# Substitutions in a nanobody against a DUF4189 protein

The surface covered by this nanobody, on a DUF4189 domain-containing protein from Pseudomonadota, consisted mostly of loops, with a little helix and strand. It mixed hydrophobic side chains with charges of both signs.

Target sequence: MKRPTFALLGLMLTLSAPHALAQDAVIGRYGHHVYVMVPTDKAGNRAYVQRAAANACEGKSLCHASVWAESLDRPEGAPPHPRYEENKLAAFQRNRNAGVEASHSINCRLFARDINVPCLAGTE

Starting nanobody: QVQLQESGGGLVQAGGSLRLSCAASGRTSRIYATGWFRQAPGKEREFVAAINFIGGETKYVDSVKGRFTISRDNSKNTVYLEMNSLKPEDTAVYYCGANVKRLSGDYTPEDFDYWGQGTQVTVSS

Predicted starting complex, target first:
């Protein structure tokens, strides 16, 4: 069962209190790259993570999306420092000029291998 | 390349509480789960509790459910085990272990790649 979205109850008491991420968030953009963070309760769900990556590129003919978990070491801005690559959950690319409608990659250290989905480099 | 340090053990009366800490240092960005295990004299190391950092899921051995709570503070690279309603049979050396790969299901010692040196918990009658 999904965790409920945080409600208004806490806002009147502690305006500075941190909130757990309730939805996907865009960390930033750089060129044709979109960098996305998913909530903790979604990060272990490979199908969700792959959809989040593809959704970040919705409506674009040339786009690369990369996805991280809020719960792991992850970028706070764009472009991400290379040190964050090891915890990237998934990537998606579209390049309609080159005939690539949808190309997914997953972190194979963190998700079970899928014969139809390549591993992100360094995660085999 | 990951170092773990347990703290918070000690002597406590039955019914009491303790909070154990597992502080991680080194290449902590590769830790994907932390588990607590315990070992009483003459026994095998047994699973107590674990937290999966990717999805936030927690798991407990049945004998501690409702009494123990595992939690994480990633800003300090520390995982906690809150132990309430302690019983003499909880007496053991408690170890934390870190997993740097995908967990394979049931939490066994083989799933954990790095270990601390342990902290003694003694529960007197």
């Amino acid at each position: 069962m999904k965790r409920p979205t945080f409600a208004l109850l806490g806002l009147m008491l502690t305006l500075s209190a941190p909130h757990a991420l309730a939805q996907d968030a865009v960390i930033g953009r750089y060129g044709h790259h979109v960098y996305v963070m998913v909530p903790t309760d979604k990060a272990g769900n490979r199908a969700y993570v792959q959809r989040a990556a593809a959704n970040a590129c919705e409506g674009k003919s040339l786009c690369h999306a990369s996805v991280w978990a809020e719960s792991l070491d992850r970028p706070e801005g764009a472009p991400p420092h290379p040190r964050y690559e090891e915890n990237k959950l998934a990537a998606f690319q579209r390049n309609r000029n080159a005939g690539v409608e949808a190309s997914h990659s997953i972190n194979c250290r963190l998700f079970a291998r899928d014969i139809n989905v390549p591993c992100l480099a360094g995660t085999e | 390349q990951v170092q773990l340090q347990e703290s918070g053990g000690g002597l406590v009366q039955a019914g009491g509480s303790l909070r154990l800490s597992c502080a991680a240092s080194g290449r902590t960005s590769r830790i994907y789960a932390t588990g607590w295990f315990r070992q009483a004299p003459g026994k095998e190391r047994e699973f107590v509790a674990a937290i999966n950092f990717i999805g936030g899921e927690t798991k407990y051995v049945d004998s501690v459910k409702g009494r123990f709570t595992i939690s994480r503070d990633n800003s300090k690279n520390t995982v906690y085990l809150e132990m309430n309603s302690l019983k003499p049979e909880d007496t053991a050396v408690y170890y934390c272990g870190a997993n740097v790969k995908r967990l394979s299901g049931d939490y066994t010692p083989e799933d954990f790649d790095y270990w601390g040196q342990g902290t003694q918990v003694t529960v007197s009658s």

Every structure and binding outcome here came from computation rather than experiment. Residues are numbered sequentially along each chain, not by an antibody scheme.

At the start, the binding loop CDR1 lay against the target's Glu86 and Asn87, CDR2 against its Ser71 and Leu72, and CDR3 against its Arg109 and Phe111. Each mutant was made from, and compared with, the best design so far, called the incumbent.

## Arginine 30 to tyrosine

The binder bearing arginine 30 to tyrosine was predicted to stick far worse than the incumbent. In CDR1, arginine had rested against the target's Glu86, close to the like-charged Arg109. Tyrosine removed that potential repulsion, but the mutant could not be placed reliably, leaving the loss unexplained.

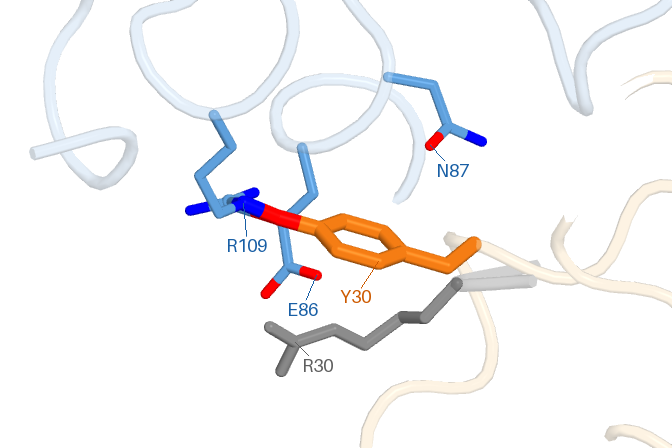
Arginine 30 (gray, old) to tyrosine (orange, new), with the target's Glu86, Asn87 and Arg109 in blue. Throughout, dashed lines are the polar contacts of just the one model drawn; a bond that most other predictions lack is treated as absent in the text.

## Glycine 55 to asparagine

Glycine 55 to asparagine versus the incumbent gave the incumbent a large predicted advantage. This CDR2 glycine had grazed the target's Thr40, Asp41 and Gly44. No dependable pose emerged, perhaps because the loop had little room for a side chain.

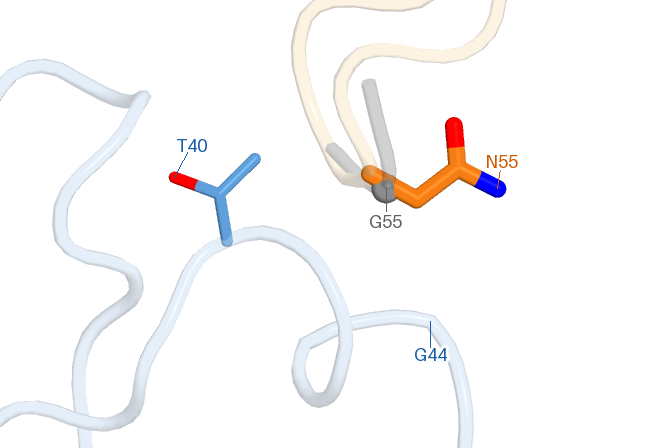
Glycine 55 to asparagine, beside the target's Thr40 and Gly44.

## Tyrosine 32 to isoleucine

With tyrosine 32 changed to isoleucine, the nanobody was predicted to bind more strongly, and it became the incumbent. This CDR1 position still packed against the target's Leu72 and Leu110 but lost hydrogen bonds to Asn87 and Arg109. Meanwhile, the binder's Arg30 and Val100 gained backbone hydrogen bonds to the target's Arg109, which Arg30 now also leaned on. The smaller hydrophobic side chain may have let its neighbours settle closer.

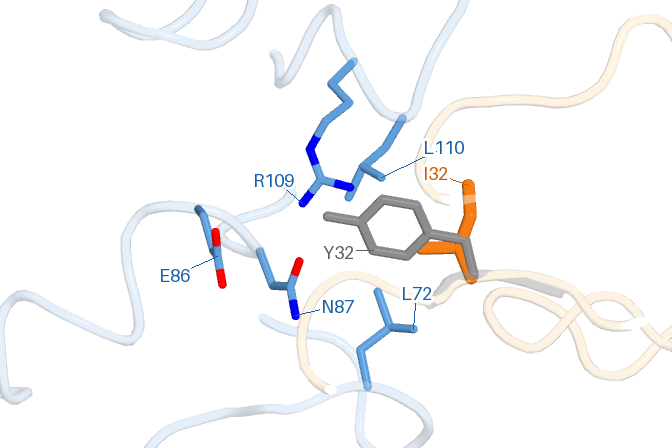
Tyrosine 32 to isoleucine, with the target's Leu72, Asn87, Arg109 and Leu110.

## Isoleucine 54 to leucine

The binder bearing isoleucine 54 to leucine was predicted to stick better, and the substitution was kept. This CDR2 residue retained the target's Ala43 and Leu72 and its backbone hydrogen bond to Ser71, while trading Leu110 for Gly44, Leu89 and Phe111. Branching one carbon farther from the backbone probably suited this hydrophobic pocket.

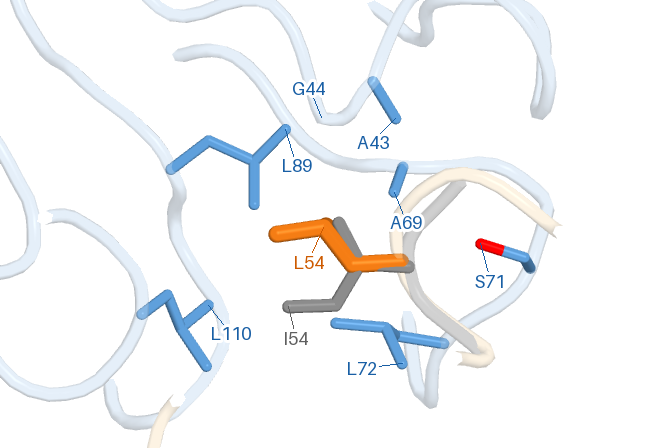
Isoleucine 54 to leucine, among the target's Ala43, Gly44, Ser71, Leu72 and Leu89.

## Arginine 30 to tyrosine and asparagine 99 to alanine

Arginine 30 to tyrosine with asparagine 99 to alanine held the predicted advantage over the incumbent, and both were carried forward. Tyrosine gave up a salt bridge to the target's Glu86, but preserved packing against Glu86 and Arg109 and the backbone hydrogen bond to Arg109. Position 99, in CDR3, made no lasting target contact before or after. This mutant alone could not apportion the credit.

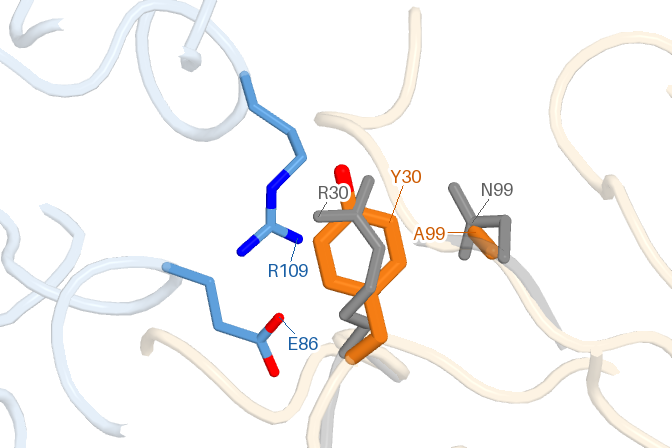
Arginine 30 to tyrosine and asparagine 99 to alanine, with the target's Glu86 and Arg109.

## Tyrosine 30 to arginine

With tyrosine 30 returned to arginine, the nanobody was predicted to bind about as strongly as the incumbent, so tyrosine stayed. Arginine regained its salt bridge to the target's Glu86 but again sat near the positive Arg109, and the binder's Arg27 lost its own bridge to that glutamate. The tie suggested that Ala99 had supplied the preceding gain, for reasons the contacts did not reveal.

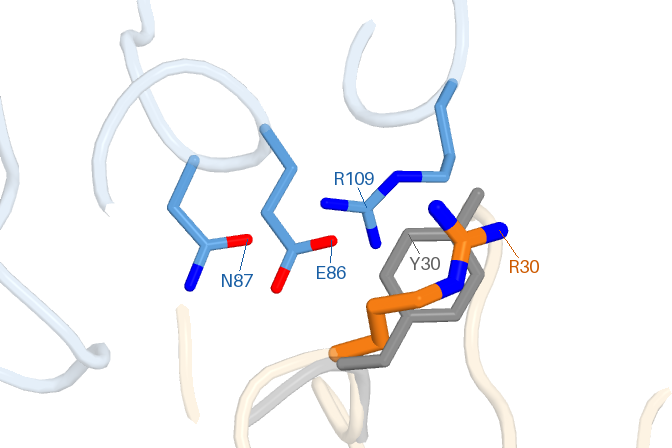
Tyrosine 30 to arginine, with the target's Glu86, Asn87 and Arg109.

## Glycine 56 to alanine and valine 100 to tyrosine

The binder bearing glycine 56 to alanine and valine 100 to tyrosine was expected to stick worse than the incumbent. In CDR2, position 56 still only brushed the target's Thr40. In CDR3, Tyr100 kept the backbone hydrogen bond to the target's Arg109 and added packing there, while the binder's Tyr30 lost its own. The tyrosines may have competed, though neither substitution was isolated.

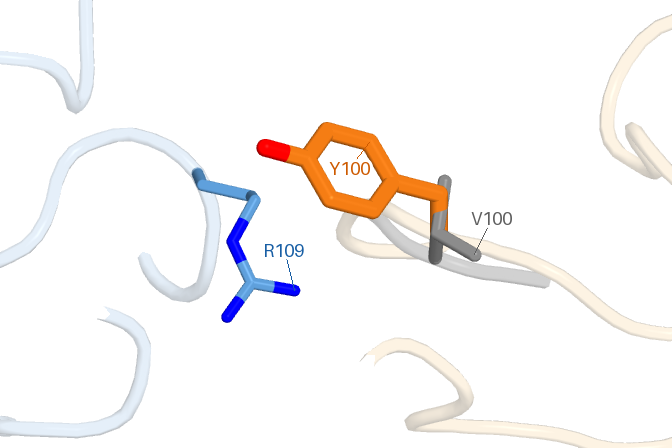
Valine 100 to tyrosine, beside the target's Arg109.

## Leucine 54 to asparagine and lysine 101 to aspartate

Against leucine 54 to asparagine with lysine 101 to aspartate, the incumbent had a large computed advantage. The mutant found no trustworthy pose. Asparagine is polar and probably suited the hydrophobic pocket poorly, but the charge reversal in CDR3, where Lys101 had skimmed the target's Arg109, could also have contributed.

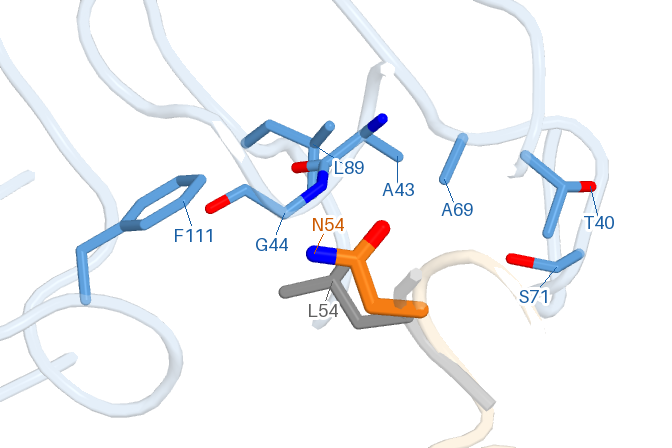
Leucine 54 to asparagine, overlaid on the incumbent's pose, with the target's Ala43, Leu89 and Phe111.

## Leucine 54 to phenylalanine

With leucine 54 changed to phenylalanine, the nanobody was predicted to bind far more weakly. The ring reached all of leucine's packing partners plus the target's Leu110, but the backbone hydrogen bond to Ser71 disappeared. Its bulk may have displaced the loop, a cost that extra packing did not repay.

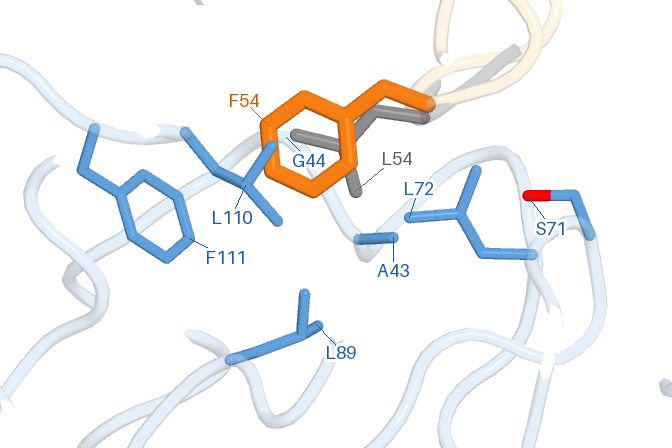
Leucine 54 to phenylalanine, among the target's Ser71, Leu72, Leu89, Leu110 and Phe111.

## Leucine 54 to tyrosine

The binder bearing leucine 54 to tyrosine was predicted to stick far worse, and its placement was uncertain. Like phenylalanine, tyrosine was probably too large for leucine's pocket, and its hydroxyl would also need a partner if buried.

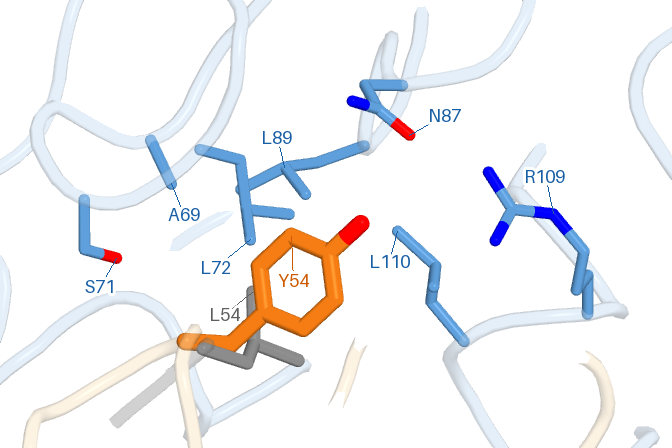
Leucine 54 to tyrosine, overlaid on the incumbent's pose, with the target's Ser71, Leu72 and Leu89.

## Serine 29 to alanine

Serine 29 to alanine versus the incumbent left the predicted advantage with the incumbent. This CDR1 residue kept its packing against the target's Asp73 and its backbone hydrogen bond to Asn87. Removing the hydroxyl cost a hydrogen bond to the target's Glu86, the likely reason for the decline.

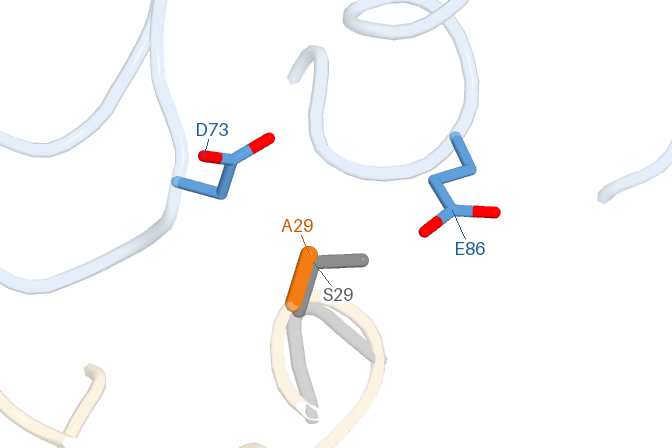
Serine 29 to alanine, beside the target's Asp73 and Glu86.

## Glycine 55 to serine

With glycine 55 changed to serine, modelled binding was far weaker, and no clear pose emerged. Even a small side chain fared as asparagine had, suggesting either tight space near the target's Thr40 and Gly44 or a backbone shape that only glycine adopts easily.

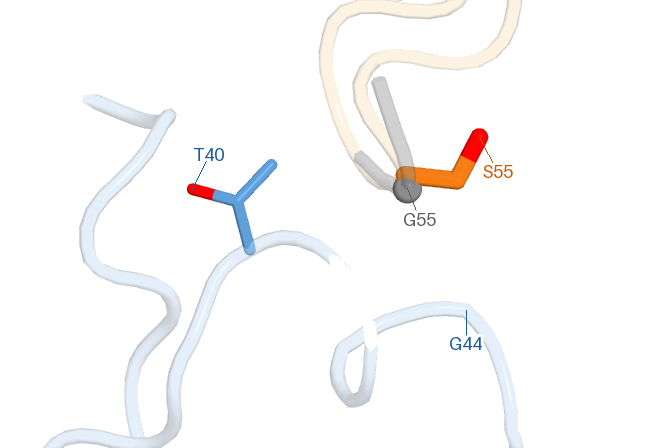
Glycine 55 to serine, overlaid on the incumbent's pose, with the target's Thr40 and Gly44.

## Serine 29 to arginine

The binder bearing serine 29 to arginine was expected to stick worse than the incumbent. Arginine kept the contacts with the target's Asp73 and Asn87, and replaced the hydrogen bond to Glu86 with packing and a salt bridge. Despite the complementary charge, a long, flexible side chain apparently suited this spot less than a short hydroxyl.

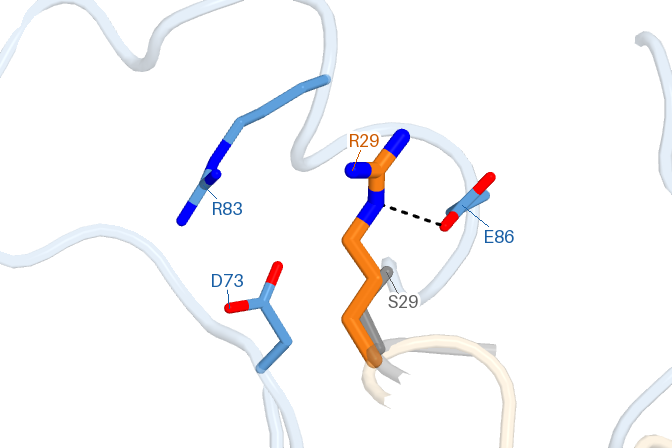
Serine 29 to arginine, with the target's Asp73, Arg83 and Glu86.

## Serine 29 to glycine and glycine 56 to aspartate

Against serine 29 to glycine with glycine 56 to aspartate, the incumbent held a large predicted advantage. The mutant had no reliable pose. Glycine lacked the hydroxyl that had bonded to the target's Glu86, while aspartate added charge at a position that had lain near its Thr40. Either could have been responsible.

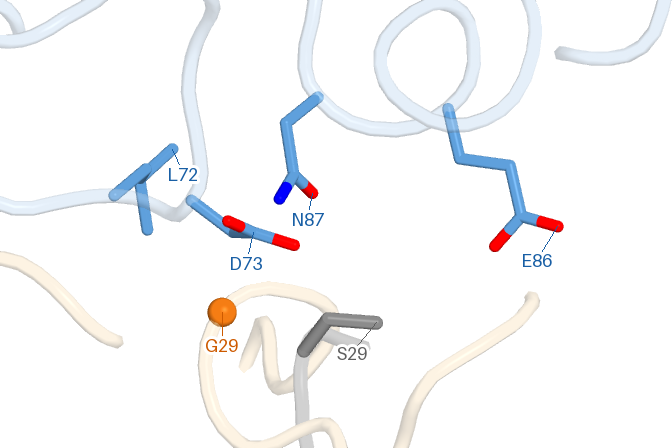
Serine 29 to glycine, with the target's Leu72, Asp73, Glu86 and Asn87.

## Tyrosine 30 to lysine

With tyrosine 30 changed to lysine, the nanobody was predicted to bind far more weakly. Lysine scarcely reached the target's Glu86 and Arg109, losing both the packing and the backbone hydrogen bond. Since arginine had been tolerated, positive charge alone was an unlikely cause. Lysine lacks the flat group that tyrosine and arginine share.

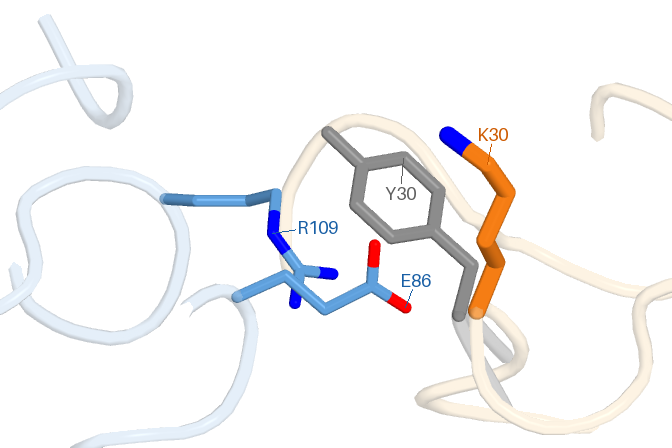
Tyrosine 30 to lysine, beside the target's Glu86 and Arg109.

## Tyrosine 30 to arginine and arginine 102 to lysine

The binder bearing tyrosine 30 to arginine and arginine 102 to lysine was predicted to stick worse. Arg30 again bridged to the target's Glu86. In CDR3, Lys102 preserved the backbone-to-backbone hydrogen bond with the target's Arg109 and the packing against Leu110, Phe111 and Ala112. However, the binder's Leu54 lost its bond to the target's Ser71. Because Arg30 alone had tied, Lys102 was the likelier cause, perhaps acting indirectly.

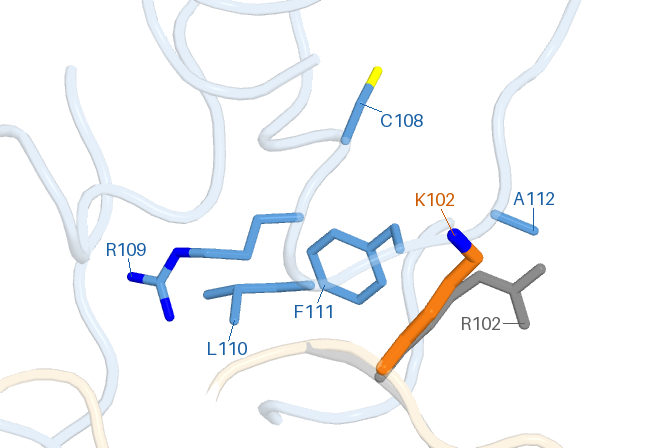
Arginine 102 to lysine, along the target's Cys108 through Ala112.

## Serine 29 to methionine

Serine 29 to methionine versus the incumbent gave the incumbent a large computed advantage, and the mutant's pose was unresolved. Long and nonpolar, methionine probably could not replace a hydroxyl beside the target's acidic Asp73 and Glu86.

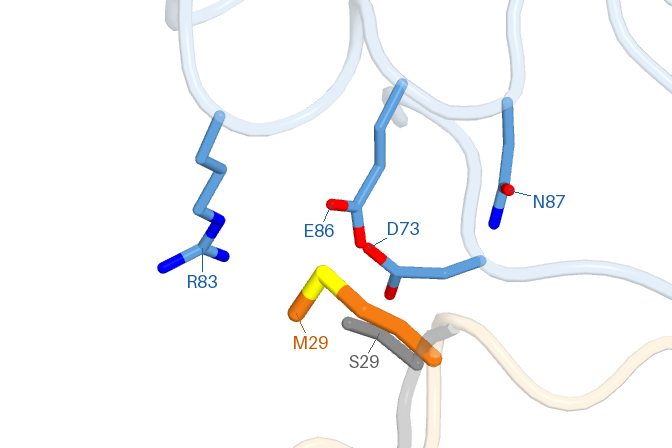
Serine 29 to methionine, overlaid on the incumbent's pose, with the target's Asp73, Glu86 and Asn87.

## Arginine 27 to glycine

With arginine 27 changed to glycine, predicted binding was far weaker, with no convincing pose. This CDR1 arginine had formed a salt bridge with the target's Glu86. Losing it plausibly mattered, and glycine may also have loosened the loop.

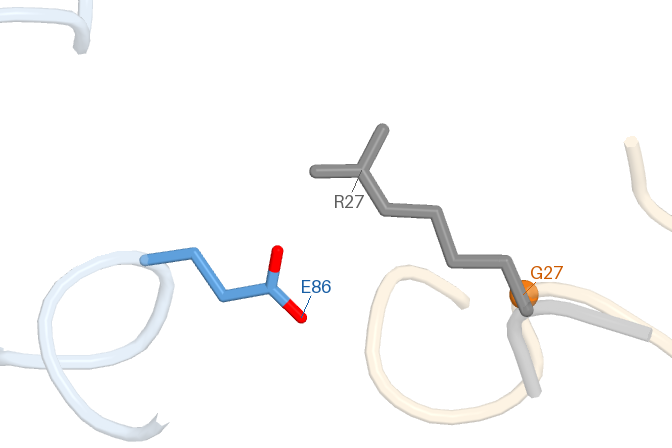
Arginine 27 to glycine, overlaid on the incumbent's pose, with the target's Glu86.

## The resulting design and the target's preferences

The best design carried tyrosine 32 to isoleucine, isoleucine 54 to leucine, arginine 30 to tyrosine and asparagine 99 to alanine. It was predicted to bind far better than the starting nanobody, with a confidently modelled interface.

Final sequence: QVQLQESGGGLVQAGGSLRLSCAASGRTSYIIATGWFRQAPGKEREFVAAINFLGGETKYVDSVKGRFTISRDNSKNTVYLEMNSLKPEDTAVYYCGAAVKRLSGDYTPEDFDYWGQGTQVTVSS

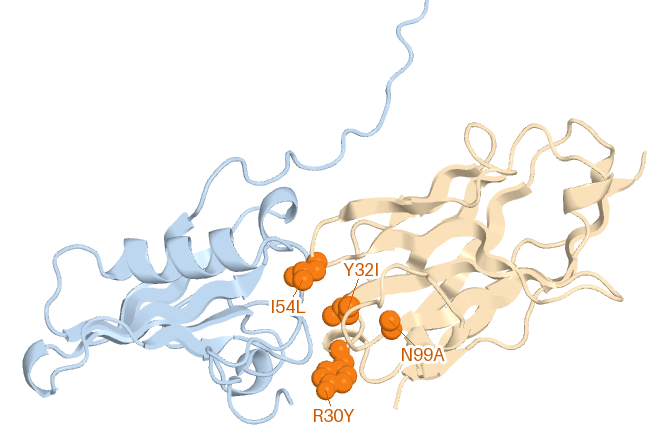
The final complex, with the target pale blue, the binder pale orange and the substituted side chains as orange spheres.

The predictions favored medium-sized aliphatic side chains on the hydrophobic surface: the binder's Ile32 against the target's Leu72 and Leu110, and the binder's Leu54 among the target's Ala43, Leu72, Leu89 and Phe111. Around the target's Glu86, they favored arginine at binder position 27, serine at 29, and tyrosine or arginine at 30, with tyrosine succeeding only alongside Ile32, Leu54 and Ala99. In CDR3, they appeared to prefer alanine at 99 and arginine at 102.

Hydrogen bonds involving backbone atoms completed the modelled interface. They linked binder positions 30, 100 and 102 to the target's Arg109, positions 53, 54 and framework Arg72 to its Ser71, and framework Lys76 to its Glu70.

The predictions argued against aromatic rings at binder position 54, side chains at 55, lysine at 30, glycine at 27 and replacing Ser29. Added packing or an extra salt bridge was no assurance of better predicted binding when it displaced an existing contact.